Engineer: What surface does this minibinder cover? The target comes from a Cyanophyceae signal transduction histidine kinase.

Target sequence: MYFLKHARELEIVPESMNLVPEIKQAFEFAKQGNLTREELDEFEHQAIFIHDQRNIAIKSLKQGLKQGLEQGLEQGLEQGRREAKLEMAKQLLALLDDDAISRATGLSLQEVANLRSQ

Starting binder: MSSVLEMALIFFGLFLILDLLLAIFRELKKAGLISSETFEKVRKSLRKLRKRIEEAQRRFGEEARRRREEEERREGG

Predicted complex (target, then binder):
């Protein structure tokens, strides 16, 4: 069902393409008799291909932007959590030994030791 | 490929490039990477450029038709 409906929409693409502003303007050029029949056929063939490539590019852009923002948010939250742990550990340096700070903050002993040696 | 067909495809490509640019900036605005003010400035600039391209296309089409009508008269006479 979906495939047959989609295939019919593709068969109507030249008519549906008249509704897209950039396609409509290009077909106005052809409707004014600026192209021979052969030129019109070639124009339609290439225009459909180029229009499909434009749609693929927009879809890829949207997917890449979504993925990049999701990864950046994840990395930013992880970095923010780490920075909060480091700040907590700095405040505890005068009060607790490295083992206690490591248990309290979740930082490694090496990380706590690095902080103390600053 | 005829020069008229080449120019038809060039105008089509220019309109598609403008539409693609607008789509890109719209996605950047949705993502918060540019302000709404910046987006509207871009939108206005692209609209002005689109109008200039539409006028160029109209002038080219009129000239192309004129030359074909003149050629037909010479072959018919």
């Amino acid at each position: 069902m979906y495939f047959l409906k989609h295939a019919r929409e593709l068969e109507i693409v030249p008519e549906s393409m008249n509704l897209v502003p950039e396609i409509k303007q290009a077909f106005e050029f052809a409707k004014q008799g600026n192209l021979t029949r052969e030129e019109l056929d070639e124009f339609e063939h290439q225009a459909i291909f180029i229009h499909d490539q434009r749609n693929i590019a927009i879809k890829s852009l949207k997917q890449g932007l979504k993925q990049g923002l999701e990864q950046g948010l994840e990395q930013g939250l992880e970095q923010g959590r780490r920075e909060a742990k480091l700040e907590m550990a700095k405040q505890l340096l005068a009060l607790l030994d490295d083992d206690a700070i490591s248990r309290a903050t979740g930082l490694s002993l090496q990380e706590v030791a690095n902080l103390r040696s600053q | 490929m005829s020069s008229v067909l080449e120019m038809a495809l060039i105008f089509f490509g220019l309109f598609l490039i403008l539409d693609l640019l607008l789509a890109i900036f719209r996605e950047l605005k949705k993502a918060g990477l540019i302000s709404s003010e910046t987006f509207e400035k871009v939108r206005k600039s692209l609209r002005k450029l689109r109008k200039r391209i539409e006028e160029a296309q109209r002038r080219f089409g009129e000239e192309a038709r004129r030359r074909r009508e003149e050629e037909e008269r010479r072959e018919g006479g």

Analyst: A mostly helical surface, where hydrophobic F29, F43, I50 and I58 lie among charged E22, E39 and R54. The binder's first helix makes most of the contact, and its second reaches target Q25, F29, Q32 and N34. All structures and binding outcomes here are a model's predictions, not assay measurements. Swapped residues are always the binder's, and their contact partners are the target's.

Engineer: The first step is F12W with I24F, in the first helix. What happens?

Analyst: F12 lies against target A26, F43, A47 and I50, and I24 against L61. The variant is expected to be a weaker binder than the start. It has no reliable pose, so crowding by the larger rings is only a guess.

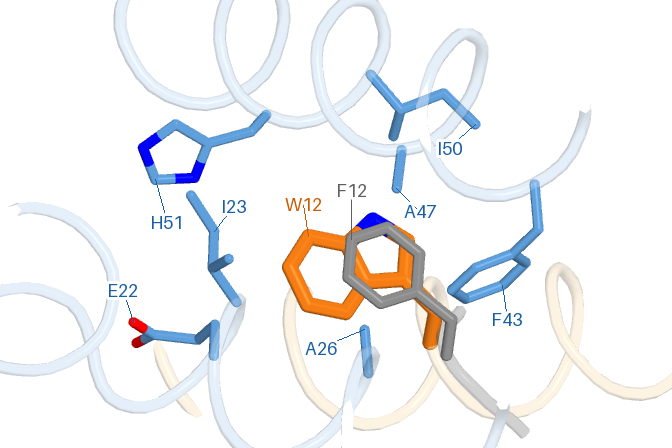
F12W near target A26, F43, A47 and I50, with the old side chain gray, the new one orange and target residues blue. Each close-up shows one of several predicted models, with close polar atoms joined by dashes; only those that persist from model to model count as bonds in the text.

Engineer: What about L9F, L16H and G61N?

Analyst: L9 touches F43 and Q46, L16 meets E22, I50 and R54, and G61 grazes F29 and N34. A weaker binder is expected. Its placement is uncertain, leaving the responsible swap unknown.

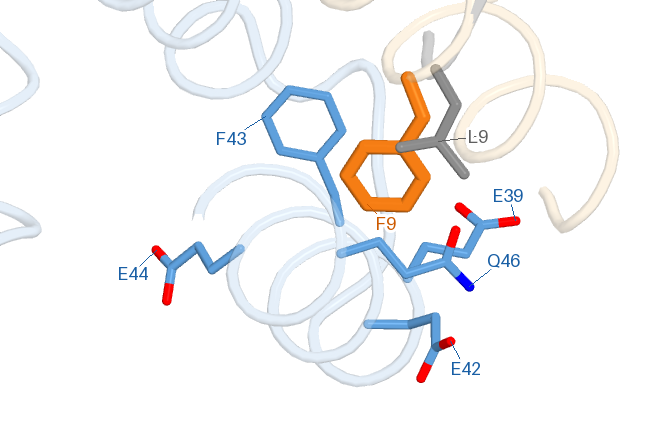
L9F overlaid on the earlier pose, near target F43 and Q46.

Engineer: And A23G with R65E?

Analyst: A23 has no steady partner, while R65 hydrogen-bonds to Q32 and N34. This is also expected to bind more weakly, with no dependable pose. Glycine may destabilize the first helix.

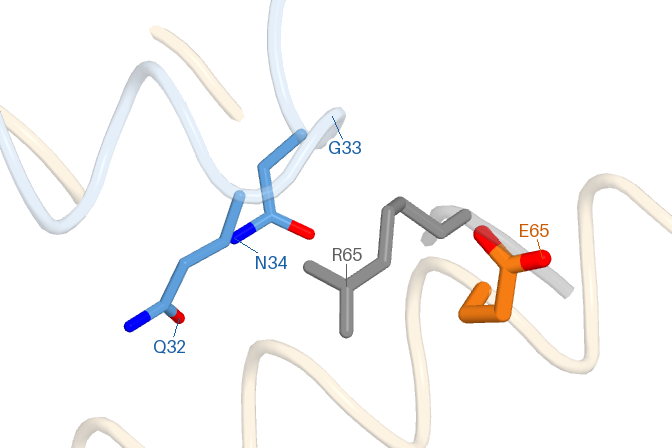
R65E beside target Q32, G33 and N34.

Engineer: How do A8V, A23L and E27K fare?

Analyst: A8 rests on F29 and F43, E27 on K62, and A23 on nothing consistently. The expectation is a weaker binder. Its geometry is unresolved, though the new lysine might repel target K62.

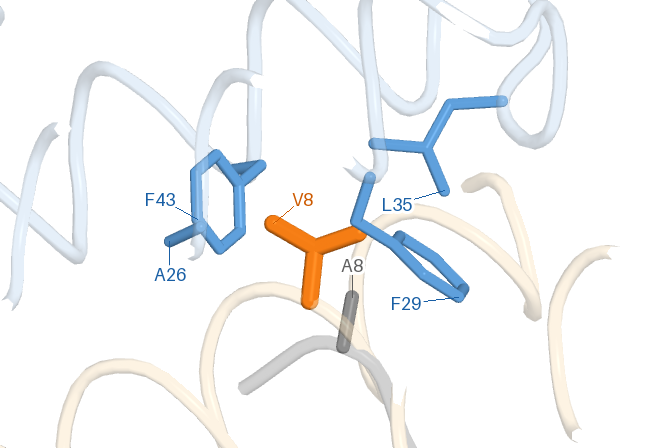
A8V overlaid on the earlier pose, near target F29 and F43.

Engineer: What of Q57Y and R65S, in the second helix?

Analyst: Q57 hydrogen-bonds to Q25 and touches F29, and R65 bonds to Q32 and N34. Expected binding is about the same, so the start remains the current lead. Y57 covers F29, Q32 and G33 and bonds to A30's backbone, perhaps offsetting the arginine's lost bonds.

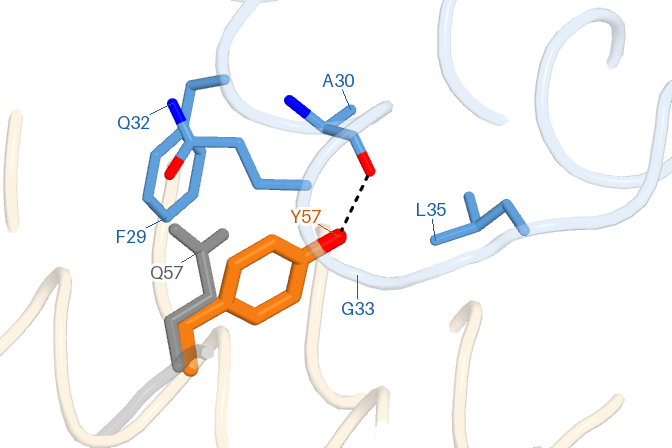
Q57Y near target F29 and A30, with the old binder overlaid on the new pose.

Engineer: Next, L9Y, F15D and L16Y?

Analyst: L9 contacts F43 and Q46, F15 contacts Q25, and L16 spans E22, I50 and R54. This design is expected to be a weaker binder. It cannot be placed reliably, but aspartate near target E22 could be unfavorable.

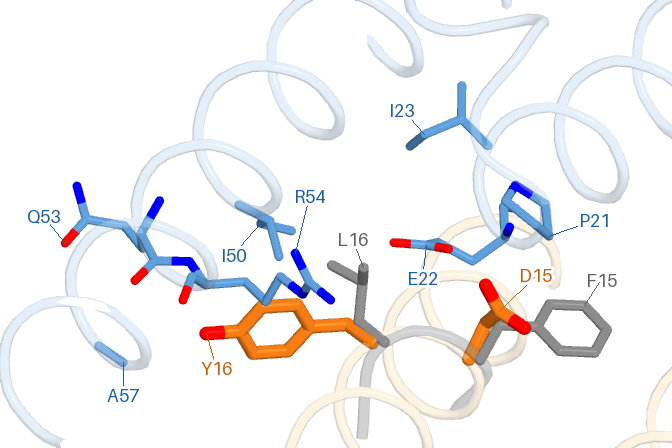
L16Y and F15D overlaid on the earlier pose, near target E22, I50 and R54.

Engineer: And L5T, F12D and L20Y?

Analyst: L5 touches E39, E42 and F43, F12 occupies the patch around A47, and L20 meets I58. Again a weaker binder is expected, without a trustworthy pose. Burying aspartate in a hydrophobic patch would plausibly be costly.

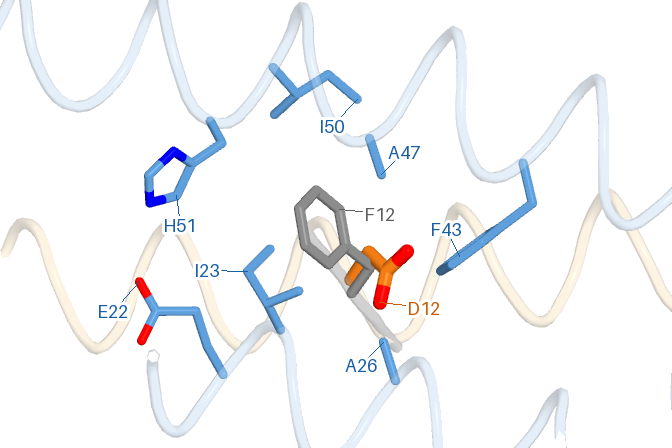
F12D overlaid on the earlier pose, near target F43, A47 and I50.

Engineer: What do A8L, E54R and G61Q do?

Analyst: A8 sits on F29 and F43, E54 touches Q25, and G61 skims F29 and N34. The result is expected to be a stronger binder and becomes the current lead. L8 additionally reaches L35, binder R54 forms a salt bridge with E22, and Q61 hydrogen-bonds to Q25 while resting on F29. Fuller packing and complementary charge may both help.

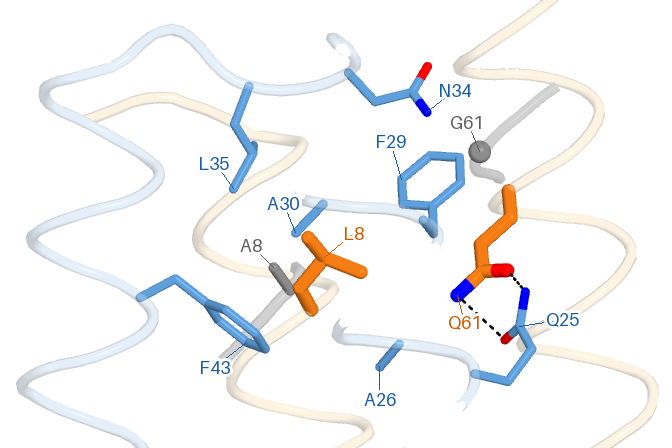
A8L and G61Q among target Q25, F29, L35 and F43.

Engineer: From that lead, L5M and L8F?

Analyst: L5 touches E42 and F43, and L8 touches F29, L35 and F43. A far weaker binder is expected. No clear pose emerges, but phenylalanine may be too bulky where leucine fits.

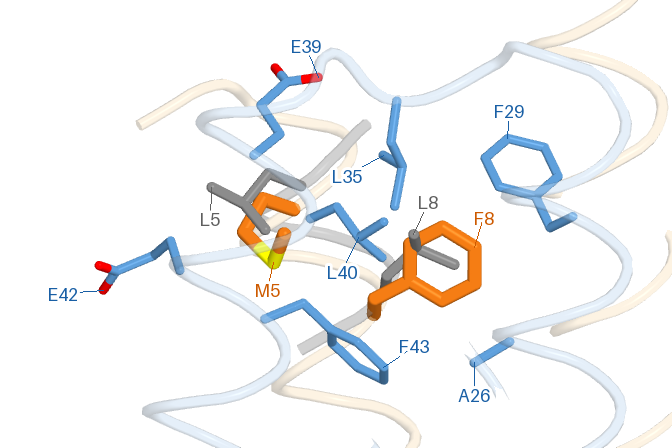
L8F and L5M near target F29, L35, E42 and F43.

Engineer: How about F12L, L22Y and A31L?

Analyst: F12 now contacts I23, A47 and I50, L22 has no steady partner, and A31 only brushes L65 and L69. This step is expected to give a stronger binder, and all three swaps carry forward. L12 fits against E22, I23, F43 and I50, while Y22 makes no lasting contact. L31 settles onto L65 and L69, probably extending the hydrophobic interface.

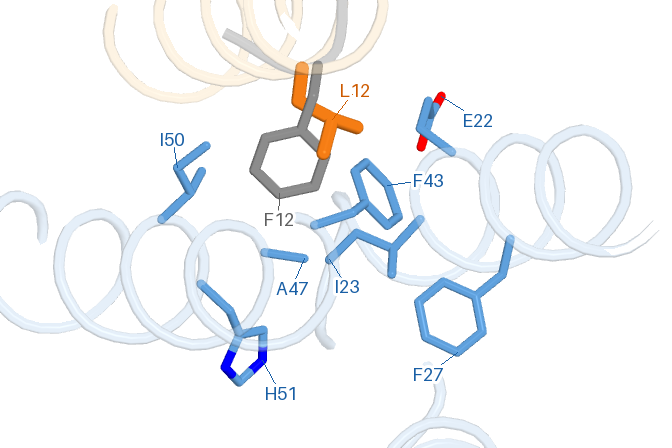
F12L among target E22, I23, F43 and I50.

Engineer: And S2K with F15K?

Analyst: S2, in the opening loop, hydrogen-bonds to E39, and F15 lies against E22. The pair is expected to make a much weaker binder. K15 gains a salt bridge to E22, but the E39 bond goes, and binder L8 and L12 lose L35 and F43 respectively. The charge pair apparently cannot repay the lost packing.

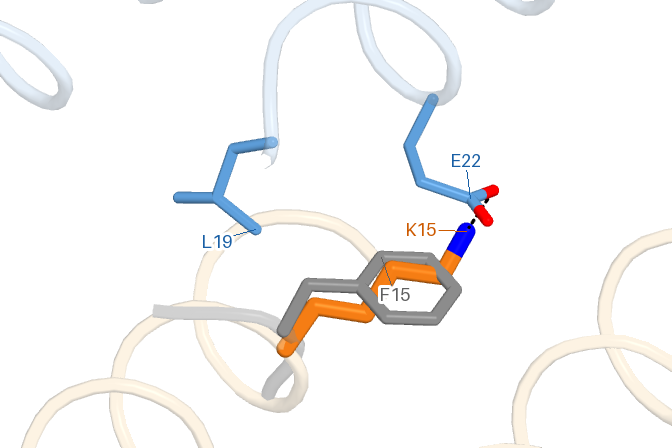
F15K beside target L19 and E22.

Engineer: What follows from L12Y and L20E?

Analyst: L12 meets E22, I23, F43 and I50, and L20 now touches A57. Expected binding is far weaker, and the pose is uncertain. Both swaps put polar groups at largely hydrophobic contacts, a possible cause.

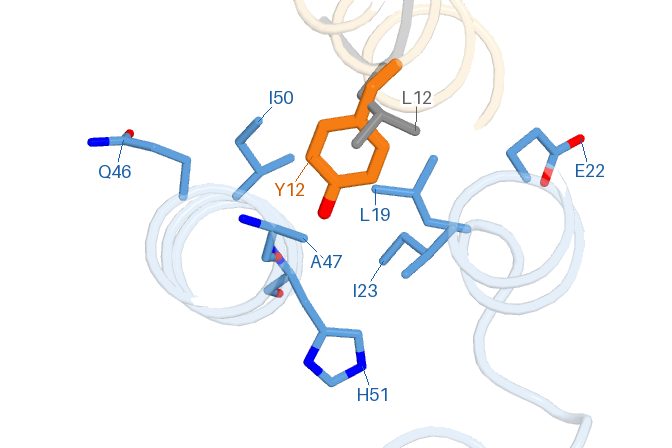
L12Y overlaid on the earlier pose, near target I23, A47 and I50.

Engineer: Then V4L with Q57Y?

Analyst: V4 rests on L35, and Q57 hardly reaches Q25. This is expected to be a weaker binder than the current lead. L4 adds F29 and N34, and Y57 bonds to E22's backbone, but binder L5 loses L35 and E39, and L12 loses I50. The new contacts may displace more useful ones.

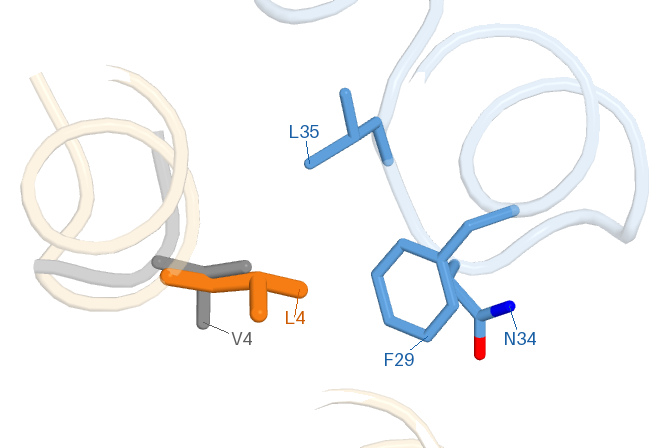
V4L beside target F29, N34 and L35.

Engineer: What about L16A and R65K?

Analyst: L16 touches target L19, I50 and R54, while R65 now just grazes N34. A stronger binder is expected, making this the current lead. A16 keeps only target R54, and K65 still grazes N34. Binder L12 trades I50 for A47 and L20 regains I58, so a smaller residue may let the helix seat better.

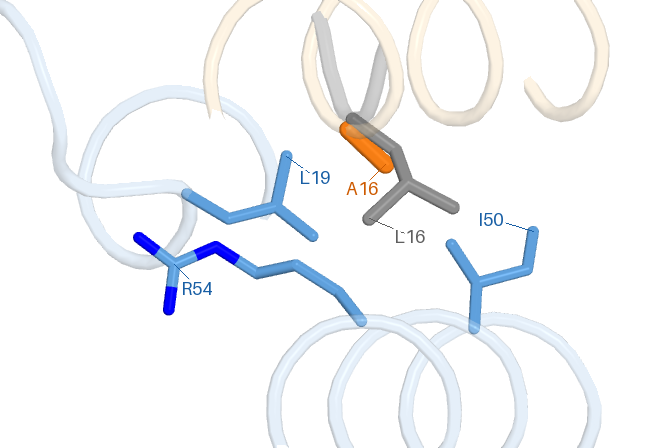
L16A near target L19, I50 and R54.

Engineer: And L20I with S45A?

Analyst: L20 lies on A57 and I58, and S45, in the second helix, lacks a steady partner. This too is expected to be a stronger binder, and both swaps are kept. I20 touches target R54 and A57, while A45 stays off the interface. The contacts offer no clear explanation, though alanine may stabilize its helix.

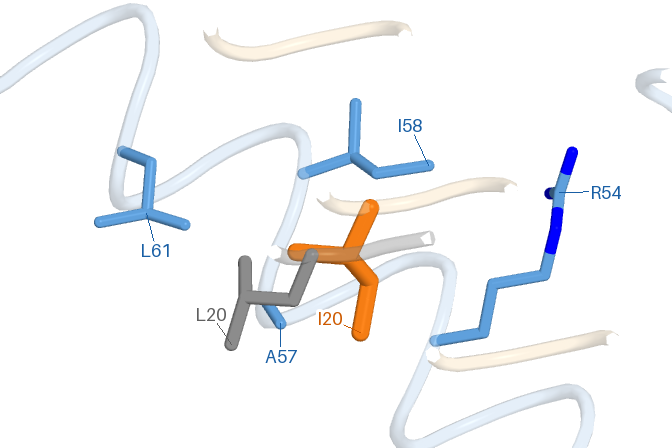
L20I near target R54, A57 and I58.

Engineer: How do R26Q and R50K compare?

Analyst: R26 has no regular contact. R50 touches M17, bonds to N18's backbone and forms a salt bridge with E22. A comparable binder is expected, so the current lead stands. Q26 brushes M17, and K50 keeps only the salt bridge, suggesting that positive charge may suffice there.

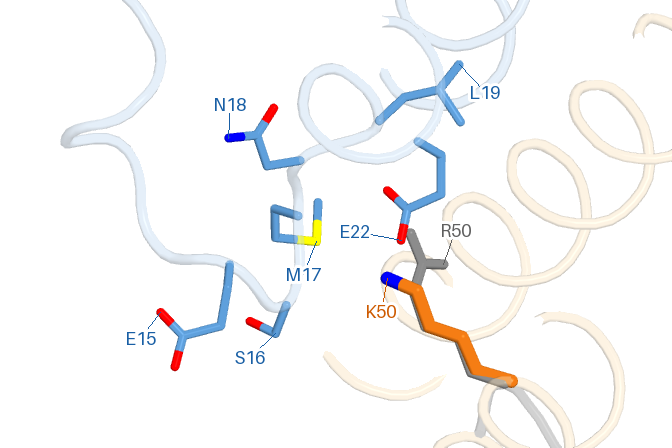
R50K beside target M17, N18 and E22.

Engineer: And S2L, F15Y and R54K?

Analyst: S2 bonds to E39, F15 rests on E22, and binder R54 pairs with that same glutamate. Expected binding is essentially unchanged, and the swaps are not kept. Y15 touches L19 and E22, K54 preserves the salt bridge, and L2 loses the E39 bond. Retaining the ring and the charge may matter more than that bond.

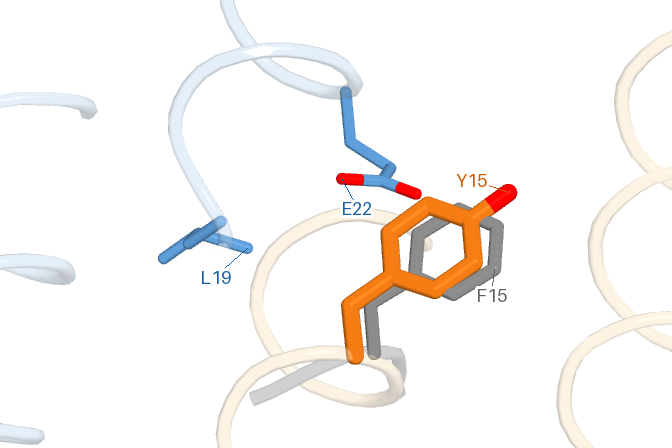
F15Y beside target L19 and E22.

Engineer: Which design is best overall?

Analyst: The one carrying A8L, F12L, L16A, L20I, L22Y, A31L, S45A, E54R, G61Q and R65K. It is expected to be a far stronger binder than the start, and its interface is confidently predicted.

Final binder: MSSVLEMLLIFLGLFAILDILYAIFRELKKLGLISSETFEKVRKALRKLRKRIREAQRRFQEEAKRRREEEERREGG

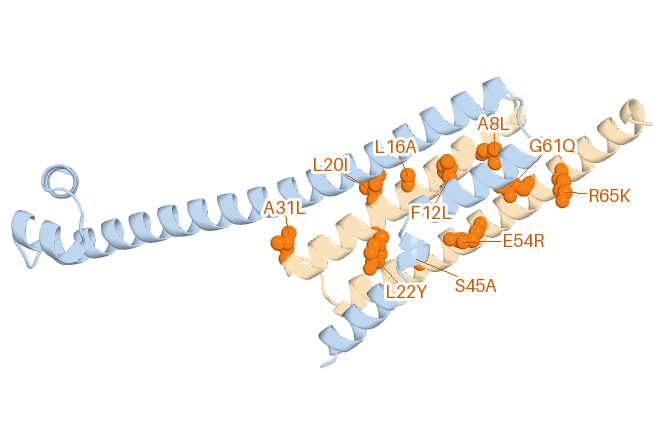
The final complex, with the target pale blue, the binder pale orange and side chains that differ from the start as orange spheres.

Engineer: So what does this target want?

Analyst: Swaps came in groups, so preferences at single positions are inferences. The predictions favor an aliphatic face along the binder's first helix: L5 and L8 against target L35 and F43, L12 against I23, F43 and A47, a small A16 and a branched I20 beside target R54, and L31 against L65 and L69. Around target E22, they favor an aromatic ring at binder position 15 and positive charges at 50 and 54, either arginine or lysine. Binder Q61 supplies a hydrogen bond to target Q25.

The predictions argue against phenylalanine at binder position 8, rings at 16, charges at 15, and large polar aromatics or acids at 12 and 20. They also discourage adding a salt bridge or hydrogen bond at the expense of the first helix's hydrophobic packing.